# Redesigning a nanobody against transcription-repair-coupling factor

Our target is transcription-repair-coupling factor from Gammaproteobacteria.

Target sequence: GPHMASALVMKKGQRLSRDALRTQLDSAGYRHVDQVMEHGEYATRGALLDLFPMGSELPYRLDFFDDEIDSLRVFDVDSQRTLEEVEAINLLP

Starting nanobody, numbered sequentially rather than by an antibody scheme: QVQLVESGGGLVQAGGSLRLSCAASGFTSPIYKMAWYRQAPGKEREWVAAINVEDGETKYADSVKGRFTISRDNAKNTVYLQMNSLKPEDTAVYYCYVLSDIDYWGQGTQVTVSA

Here is the predicted structure of the unmutated complex.
């Protein structure tokens, strides 16, 4: 699928704090919600940040170790269940 | 309902060993990752060790590499942290962490290492 240039690429092992990511998402017009259901939303809890990137067909669950992305996984919006791991995702501006 | 029950904490002299256990129950979704975090007085909670349930890959904080070992018992759905060569700096409340449908945290178990 399409993605826009200058988007942030996020990948396993990358140093990026969850707070820094929240700031970027807020600036990009994402809505902070309790439970992610559609694109343009993100949610935080514990060590997780759930994100449905704009322009993506799939939502993602990011698990953080301190200031590092430990894993990125797809999740199912209907069940909220964590699914398979992916190597990287792109955020559109 | 999901429960995480930590045990095995206590008081030990520096150089000693402890083994922490976390019994996970009530999960209806797959477990993807199990981990230990710790929080010392006046400090932020920090990760210690993790095990990826799918492939068995383990990771450790630099401060505990070579001294701590994380392992898992699939039959009991239990994760362990073997802590050897303990130092006073390891004194903290240790929390069990499980990633499944969402993230789950235990209540914590105190570890105190005396000089």
């Amino acid at each position: 699928g399409p993605h826009m240039a200058s988007a942030l690429v996020m990948k396993k092992g990358q140093r990026l704090s969850r707070d820094a990511l929240r700031t970027q998402l807020d600036s990009a017009g994402y809505r902070h919600v309790d439970q992610v259901m559609e694109h343009g939303e993100y949610a935080t809890r514990g060590a997780l940040l759930d994100l449905f990137p704009m322009g993506s067909e799939l939502p993602y669950r990011l698990d953080f170790f301190d200031d590092e992305i430990d894993s990125l996984r797809v999740f199912d919006v209907d069940s909220q269940r964590t699914l398979e791991e992916v190597e990287a995702i792109n955020l559109l501006p | 309902q999901v429960q995480l029950v930590e045990s095995g904490g206590g008081l030990v002299q520096a150089g000693g060993s402890l083994r922490l256990s976390c019994a996970a129950s009530g999960f209806t979704s797959p477990i993807y990752k199990m981990a230990w975090y710790r929080q010392a007085p006046g400090k932020e909670r920090e990760w210690v060790a993790a095990i990826n349930v799918e492939d068995g890959e383990t990771k450790y904080a630099d401060s505990v590499k070579g001294r701590f070992t994380i392992s898992r018992d699939n039959a009991k759905n239990t994760v362990y942290l073997q802590m050897n060569s303990l130092k006073p700096e390891d004194t903290a409340v240790y929390y069990c962490y499980v990633l499944s449908d969402i993230d789950y945290w235990g209540q914590g178990t105190q570890v105190t290492v005396s000089a």

Every structure and outcome here is a computed prediction, untested by experiment.

## Trial 1

We begin with two binder replacements, p.Lys59Leu and p.Leu99Gly. Lys59, in CDR2, touches target Phe65 and forms a salt bridge with Asp70, while Leu99, in CDR3, rests against target Leu48 and Asp63.

In silico, affinity declines relative to the starting design, which remains the running best. The variant cannot be placed reliably. Losing either the salt bridge or the leucine packing could be responsible.

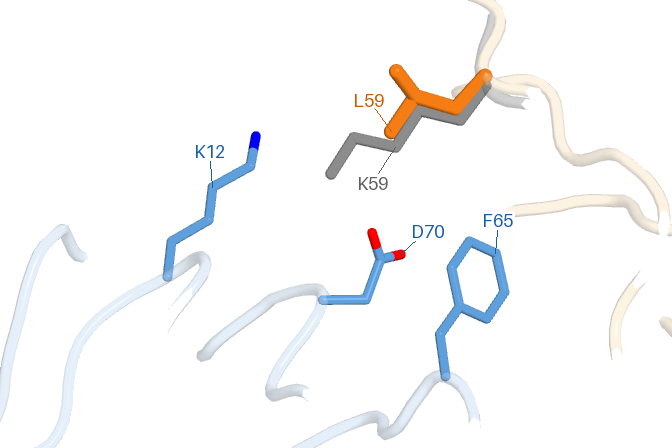
The p.Lys59Leu variant laid onto the earlier pose, with the old side chain gray, the new one orange, and target Lys12, Phe65 and Asp70 blue. Each close-up shows one of several predicted models, with close polar atoms joined by dashes; only those that persist from model to model count as bonds in the text.

## Trial 2

Next come p.Asp55Arg and p.Leu99Ser. Asp55, in CDR2, has no steady partner, and Leu99 touches target Leu48 and Asp63.

When you put these into the binder, predicted affinity rises, so both carry forward. Arg55 pairs with target Glu68 and Asp70, Ser99 hydrogen-bonds to target Asp63 and Arg73, and the binder shifts position. A positive charge plausibly suits that acidic patch, though we cannot credit either replacement alone.

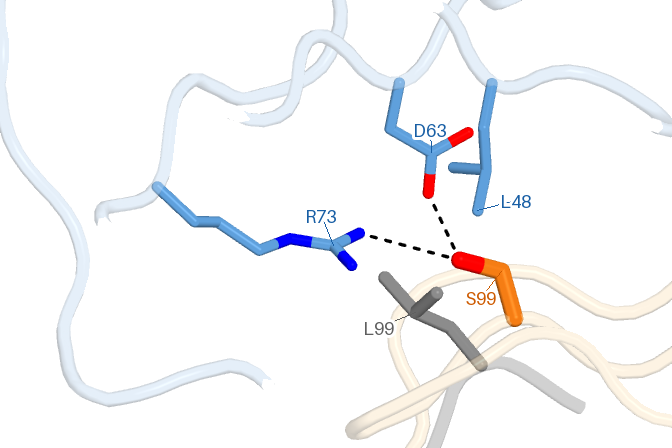
Here is p.Leu99Ser with target Leu48, Asp63 and Arg73.

## Trial 3

Now take p.Ser29Tyr and p.Glu57Tyr. Ser29, in CDR1, makes no lasting contact. Glu57, in CDR2, lies against target Phe65, near the similarly charged Glu68.

Compared with the running best, this binder shows a large loss of predicted affinity. No dependable pose emerges, so contacts cannot tell us why.

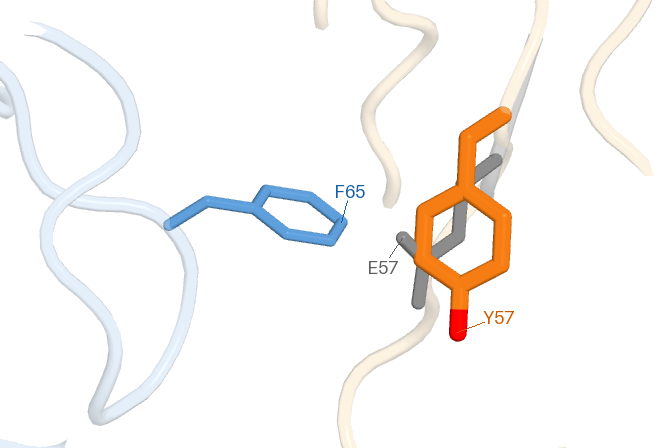
We see p.Glu57Tyr with target Phe65.

## Trial 4

What about p.Ser99Tyr alone? The serine hydrogen-bonds to target Asp63 and Arg73.

Per the model, this boosts affinity, and Tyr99 joins the running best. Its ring lies against target Leu48, Arg61 and Asp63. Covering more of this mixed nonpolar and charged surface probably outweighs losing the serine's hydrogen bonds.

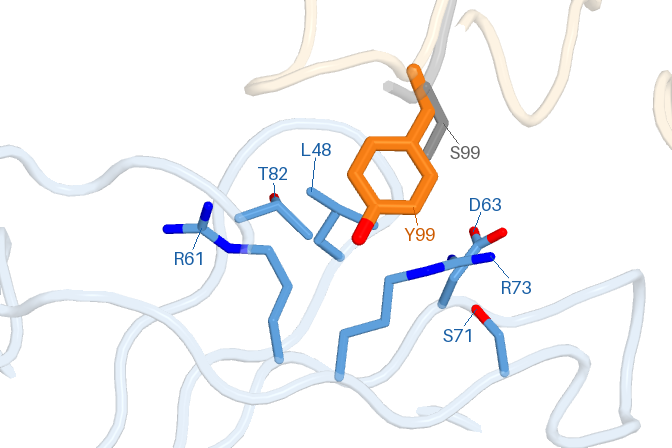
This shows p.Ser99Tyr among target Leu48, Arg61, Asp63, Ser71, Arg73 and Thr82.

## Trial 5

Nearby in CDR3, p.Tyr97Asp changes a residue that touches target Ala47.

This variant is predicted to bind far more loosely, and we keep Tyr97. The aspartate finds no steady partner, and binder Lys33 and Asp103 lose their respective salt bridges to target Asp70 and Arg45. The ring may both cover Ala47 and support the surrounding interface.

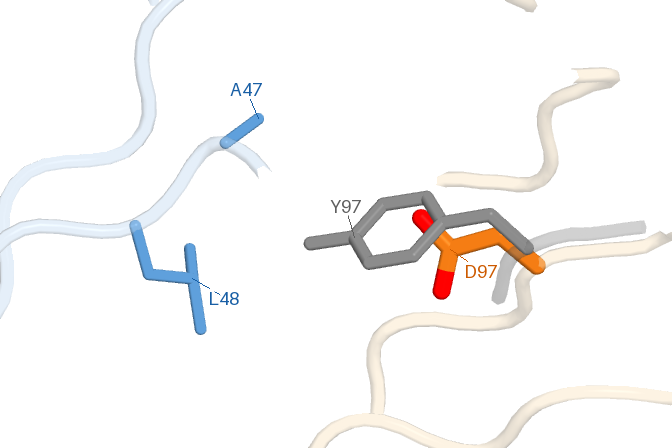
Here is p.Tyr97Asp with target Ala47 and Leu48.

## Trial 6

Consider p.Asp101Gly, also in CDR3. Asp101 forms a salt bridge with target Arg81, and its backbone hydrogen-bonds to target Thr82.

In silico, affinity drops steeply relative to the running best. The variant's position is uncertain, but glycine removes the charge and may loosen the backbone that meets Thr82.

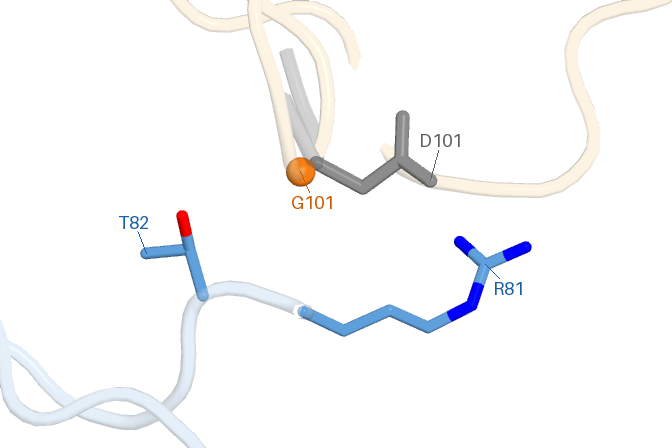
We see p.Asp101Gly with target Arg81 and Thr82.

## Trial 7

At the same position, p.Asp101Lys reverses the charge of the residue that meets target Arg81 and Thr82.

When you put lysine here, predicted affinity falls sharply, so Asp101 stays. Again there is no trustworthy pose. Repulsion from Arg81 is a reasonable guess.

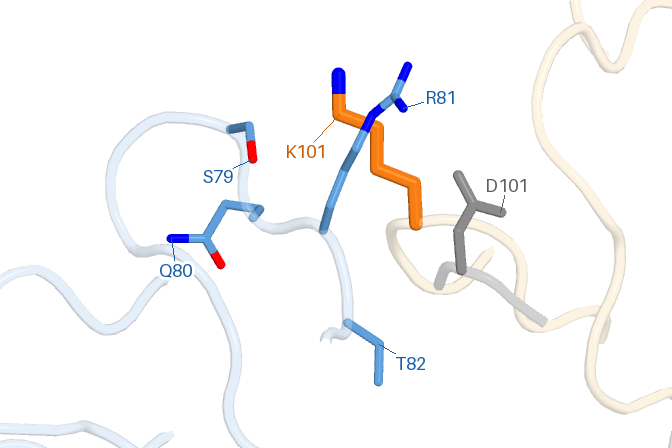
This shows p.Asp101Lys with target Ser79, Gln80, Arg81 and Thr82.

## Trial 8

In CDR2 we have p.Ile51Val and p.Asn52Val. Ile51 only grazes target Phe65, while Asn52 hydrogen-bonds to target Asp70.

Against the running best, the binder carrying both shows a loss of computed affinity. Val51 has no steady contact, and Val52 leans on Phe65. Target Asp70 loses both the hydrogen bond and its salt bridge to binder Lys33, which may explain the decline.

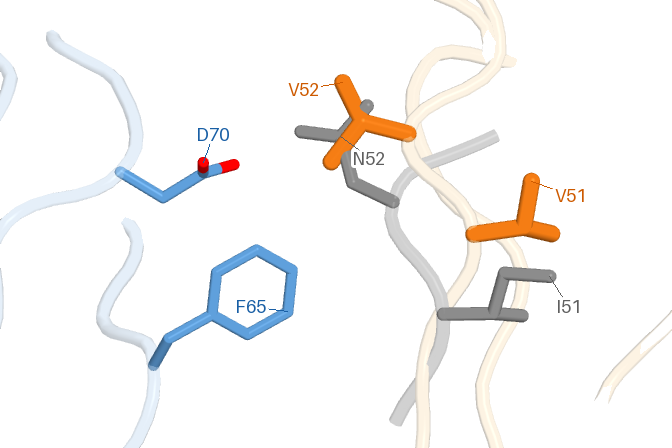
Here are p.Asn52Val and p.Ile51Val with target Phe65 and Asp70.

## Trial 9

This trial combines p.Lys59Ile and p.Asp101Tyr. Lys59 currently touches target Phe65 and pairs with Glu68, while Asp101 holds target Arg81 and Thr82.

Per the model, the pair lowers affinity, and neither is kept. Ile59 contacts target Phe65 and Asp66. Tyr101 retains the backbone bonds to Thr82, adds one to target Arg61, and both touches and hydrogen-bonds to Arg81. These contacts apparently cannot make up for the salt bridges removed.

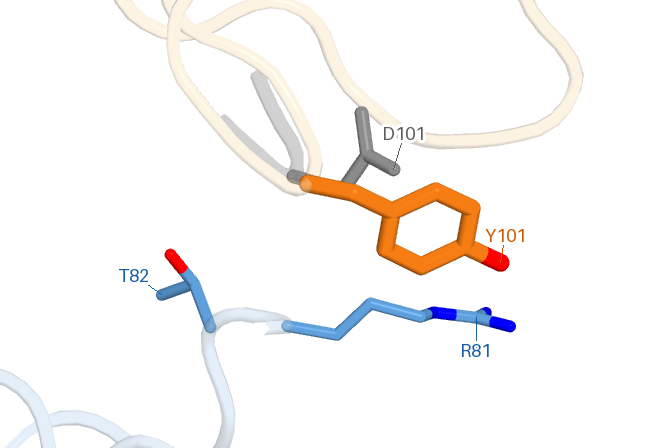
We see p.Asp101Tyr with target Arg81 and Thr82.

## Trial 10

Next are p.Glu54Tyr and p.Asp103Ala. Glu54, in CDR2, sits near another acid, target Glu85. Asp103, in CDR3, touches target Leu48 and forms a salt bridge with Arg45.

This binder is expected to bind much more loosely than the running best. It has no reliable pose. Stripping the acid from position 103 is a plausible cause, but Tyr54 could contribute.

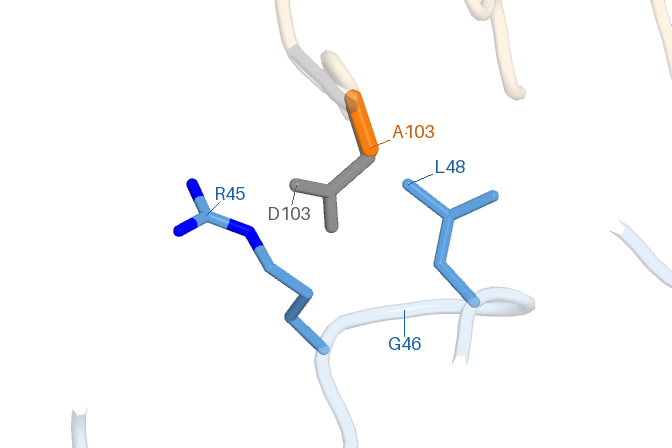
The p.Asp103Ala variant is laid onto the earlier pose, with target Arg45, Gly46 and Leu48.

## Trial 11

Now p.Tyr99Phe accompanies p.Asp101Gly. Tyr99 covers target Leu48, Arg61 and Asp63, and Asp101 engages target Arg81 and Thr82.

In silico, affinity falls far below the running best. Phe99 keeps Leu48 and Arg61 but loses Asp63. Gly101 makes backbone bonds to Arg61 and Thr82, without the salt bridge. Since the glycine alone is already very costly, we cannot judge the worth of the tyrosine hydroxyl.

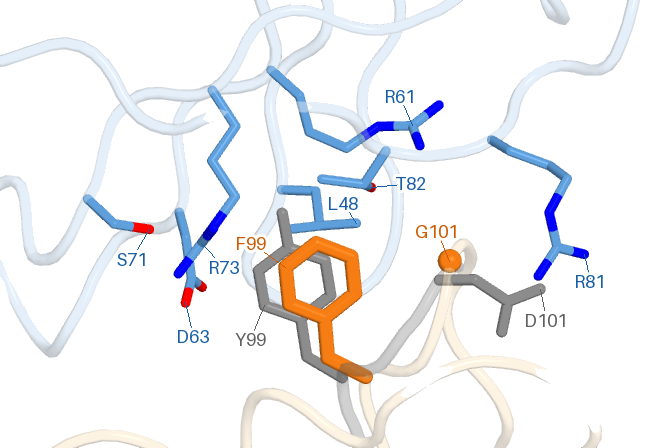
This shows p.Tyr99Phe and p.Asp101Gly with target residues including Leu48, Arg61, Asp63, Arg81 and Thr82.

## Trial 12

Take p.Lys59Arg with p.Asp103Glu. Lys59 meets target Phe65 and Glu68, and Asp103 meets target Arg45 and Leu48.

When you put both in, modelled affinity rises, giving a new running best. Arg59 keeps the lysine's partners and adds target Asp66. Glu103 touches target Arg45, Gly46 and Leu48, trading the Arg45 salt bridge for a hydrogen bond to the backbone of target Ala47. Longer reach with unchanged charge may help at either position.

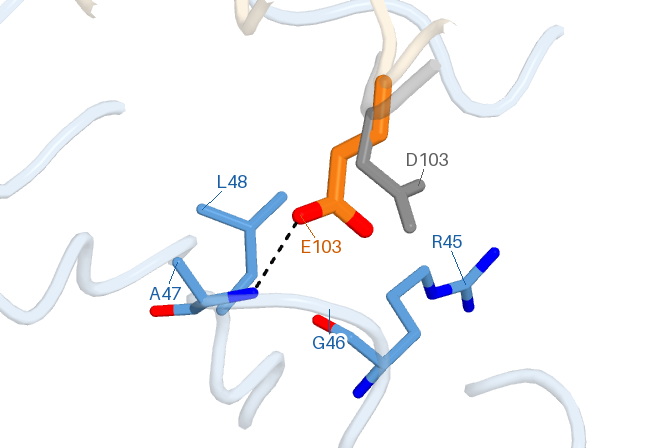
Here is p.Asp103Glu with target Arg45, Gly46, Ala47 and Leu48.

## Trial 13

We turn to p.Lys33Met and p.Thr58Leu. Lys33, in CDR1, forms a salt bridge with target Asp63, hydrogen-bonds to the target's Phe64 backbone and touches its Phe65. Thr58, in CDR2, merely brushes that ring.

Compared with the running best, this binder loses predicted affinity. Met33 rests against target Ala47, Asp63 and Phe65, while Leu58 remains marginal. The likely cost is covering Asp63 without offering it a positive charge, though neither replacement is tested alone.

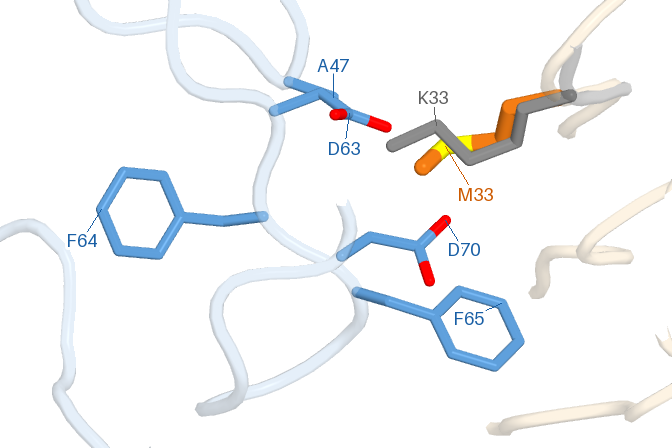
We see p.Lys33Met with target Ala47, Asp63, Phe64, Phe65 and Asp70.

## Trial 14

Both p.Ala50Phe and p.Glu57Trp alter CDR2 residues that lie against target Phe65.

Per the model, they lower affinity greatly, and the running best stands. Phe50 still touches Phe65, but Trp57 only skims target Asp70, which loses its salt bridge to binder Arg55. Two large rings may crowd this patch.

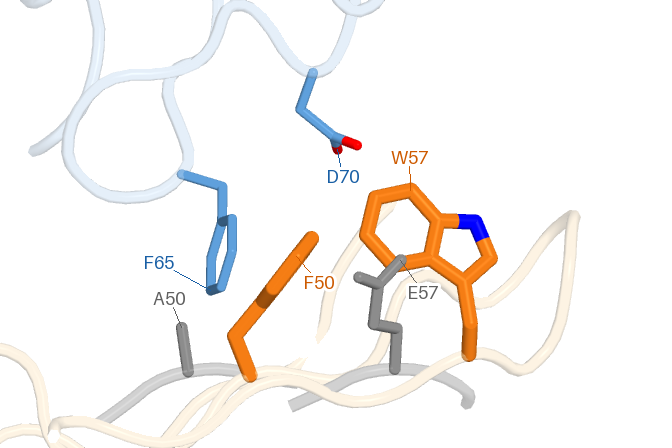
Here are p.Ala50Phe and p.Glu57Trp with target Phe65 and Asp70.

## Trial 15

With p.Asp101Glu, we lengthen the acid that meets target Arg81 and Thr82.

This variant is predicted to bind about as tightly as the running best, so Asp101 remains. Glu101 preserves the salt bridge and backbone bonds, suggesting that charge matters more here than exact length.

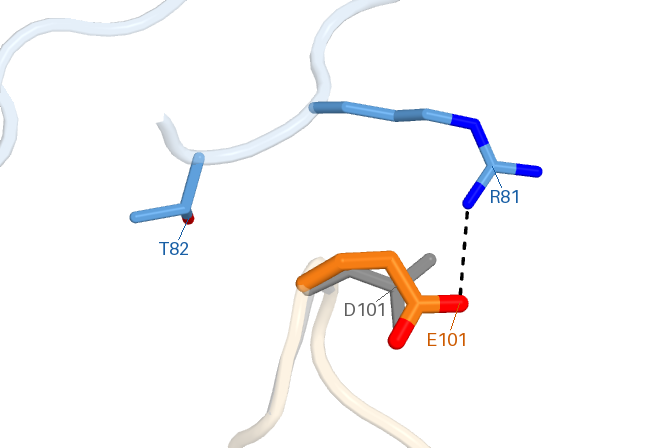
This shows p.Asp101Glu with target Arg81 and Thr82.

## Trial 16

Consider p.Glu103Met. The glutamate touches target Arg45, Gly46 and Leu48 and hydrogen-bonds to the target's Ala47 backbone.

In silico, affinity declines sharply relative to the running best. Met103 still touches Arg45 and Leu48, but loses Gly46 and the hydrogen bond. Packing alone seems a poor substitute for a carboxylate beside this loop.

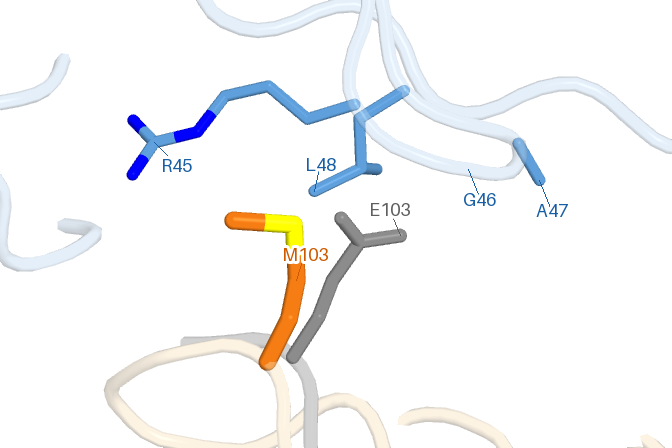
We see p.Glu103Met with target Arg45, Gly46, Ala47 and Leu48.

## What this target wants

The overall best design comes from trial 12 and is predicted to bind far better than the start. It carries p.Asp55Arg, p.Lys59Arg, p.Leu99Tyr and p.Asp103Glu.

Final sequence: QVQLVESGGGLVQAGGSLRLSCAASGFTSPIYKMAWYRQAPGKEREWVAAINVERGETRYADSVKGRFTISRDNAKNTVYLQMNSLKPEDTAVYYCYVYSDIEYWGQGTQVTVSA

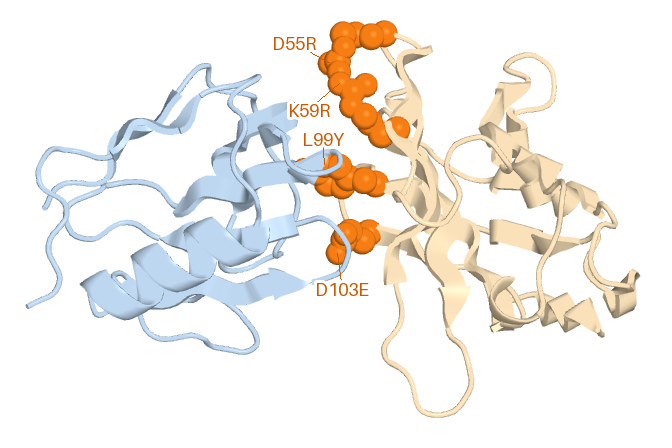
The whole final complex shows the target in pale blue, the binder in pale orange and the changed side chains as orange spheres.

In CDR3, the predictions favor tyrosine at 97 against target Ala47, and tyrosine at 99 across target Leu48, Arg61 and Asp63. They favor either acid at 101, facing target Arg81, and glutamate at 103, reaching the target's Ala47 backbone. Single replacements support each of these choices.

Around target Phe65, the evidence comes from paired replacements and is less direct. There the predictions favor positive or polar partners for the target's acids: binder Lys33 for Asp63, binder Asn52 and Arg55 for Asp70, and binder Arg59 for Glu68.

They argue against removing or reversing the charge at 101, putting aspartate at 97, placing bulky rings at both 50 and 57, or trading the interface's charged and hydrogen-bonding side chains for purely nonpolar ones.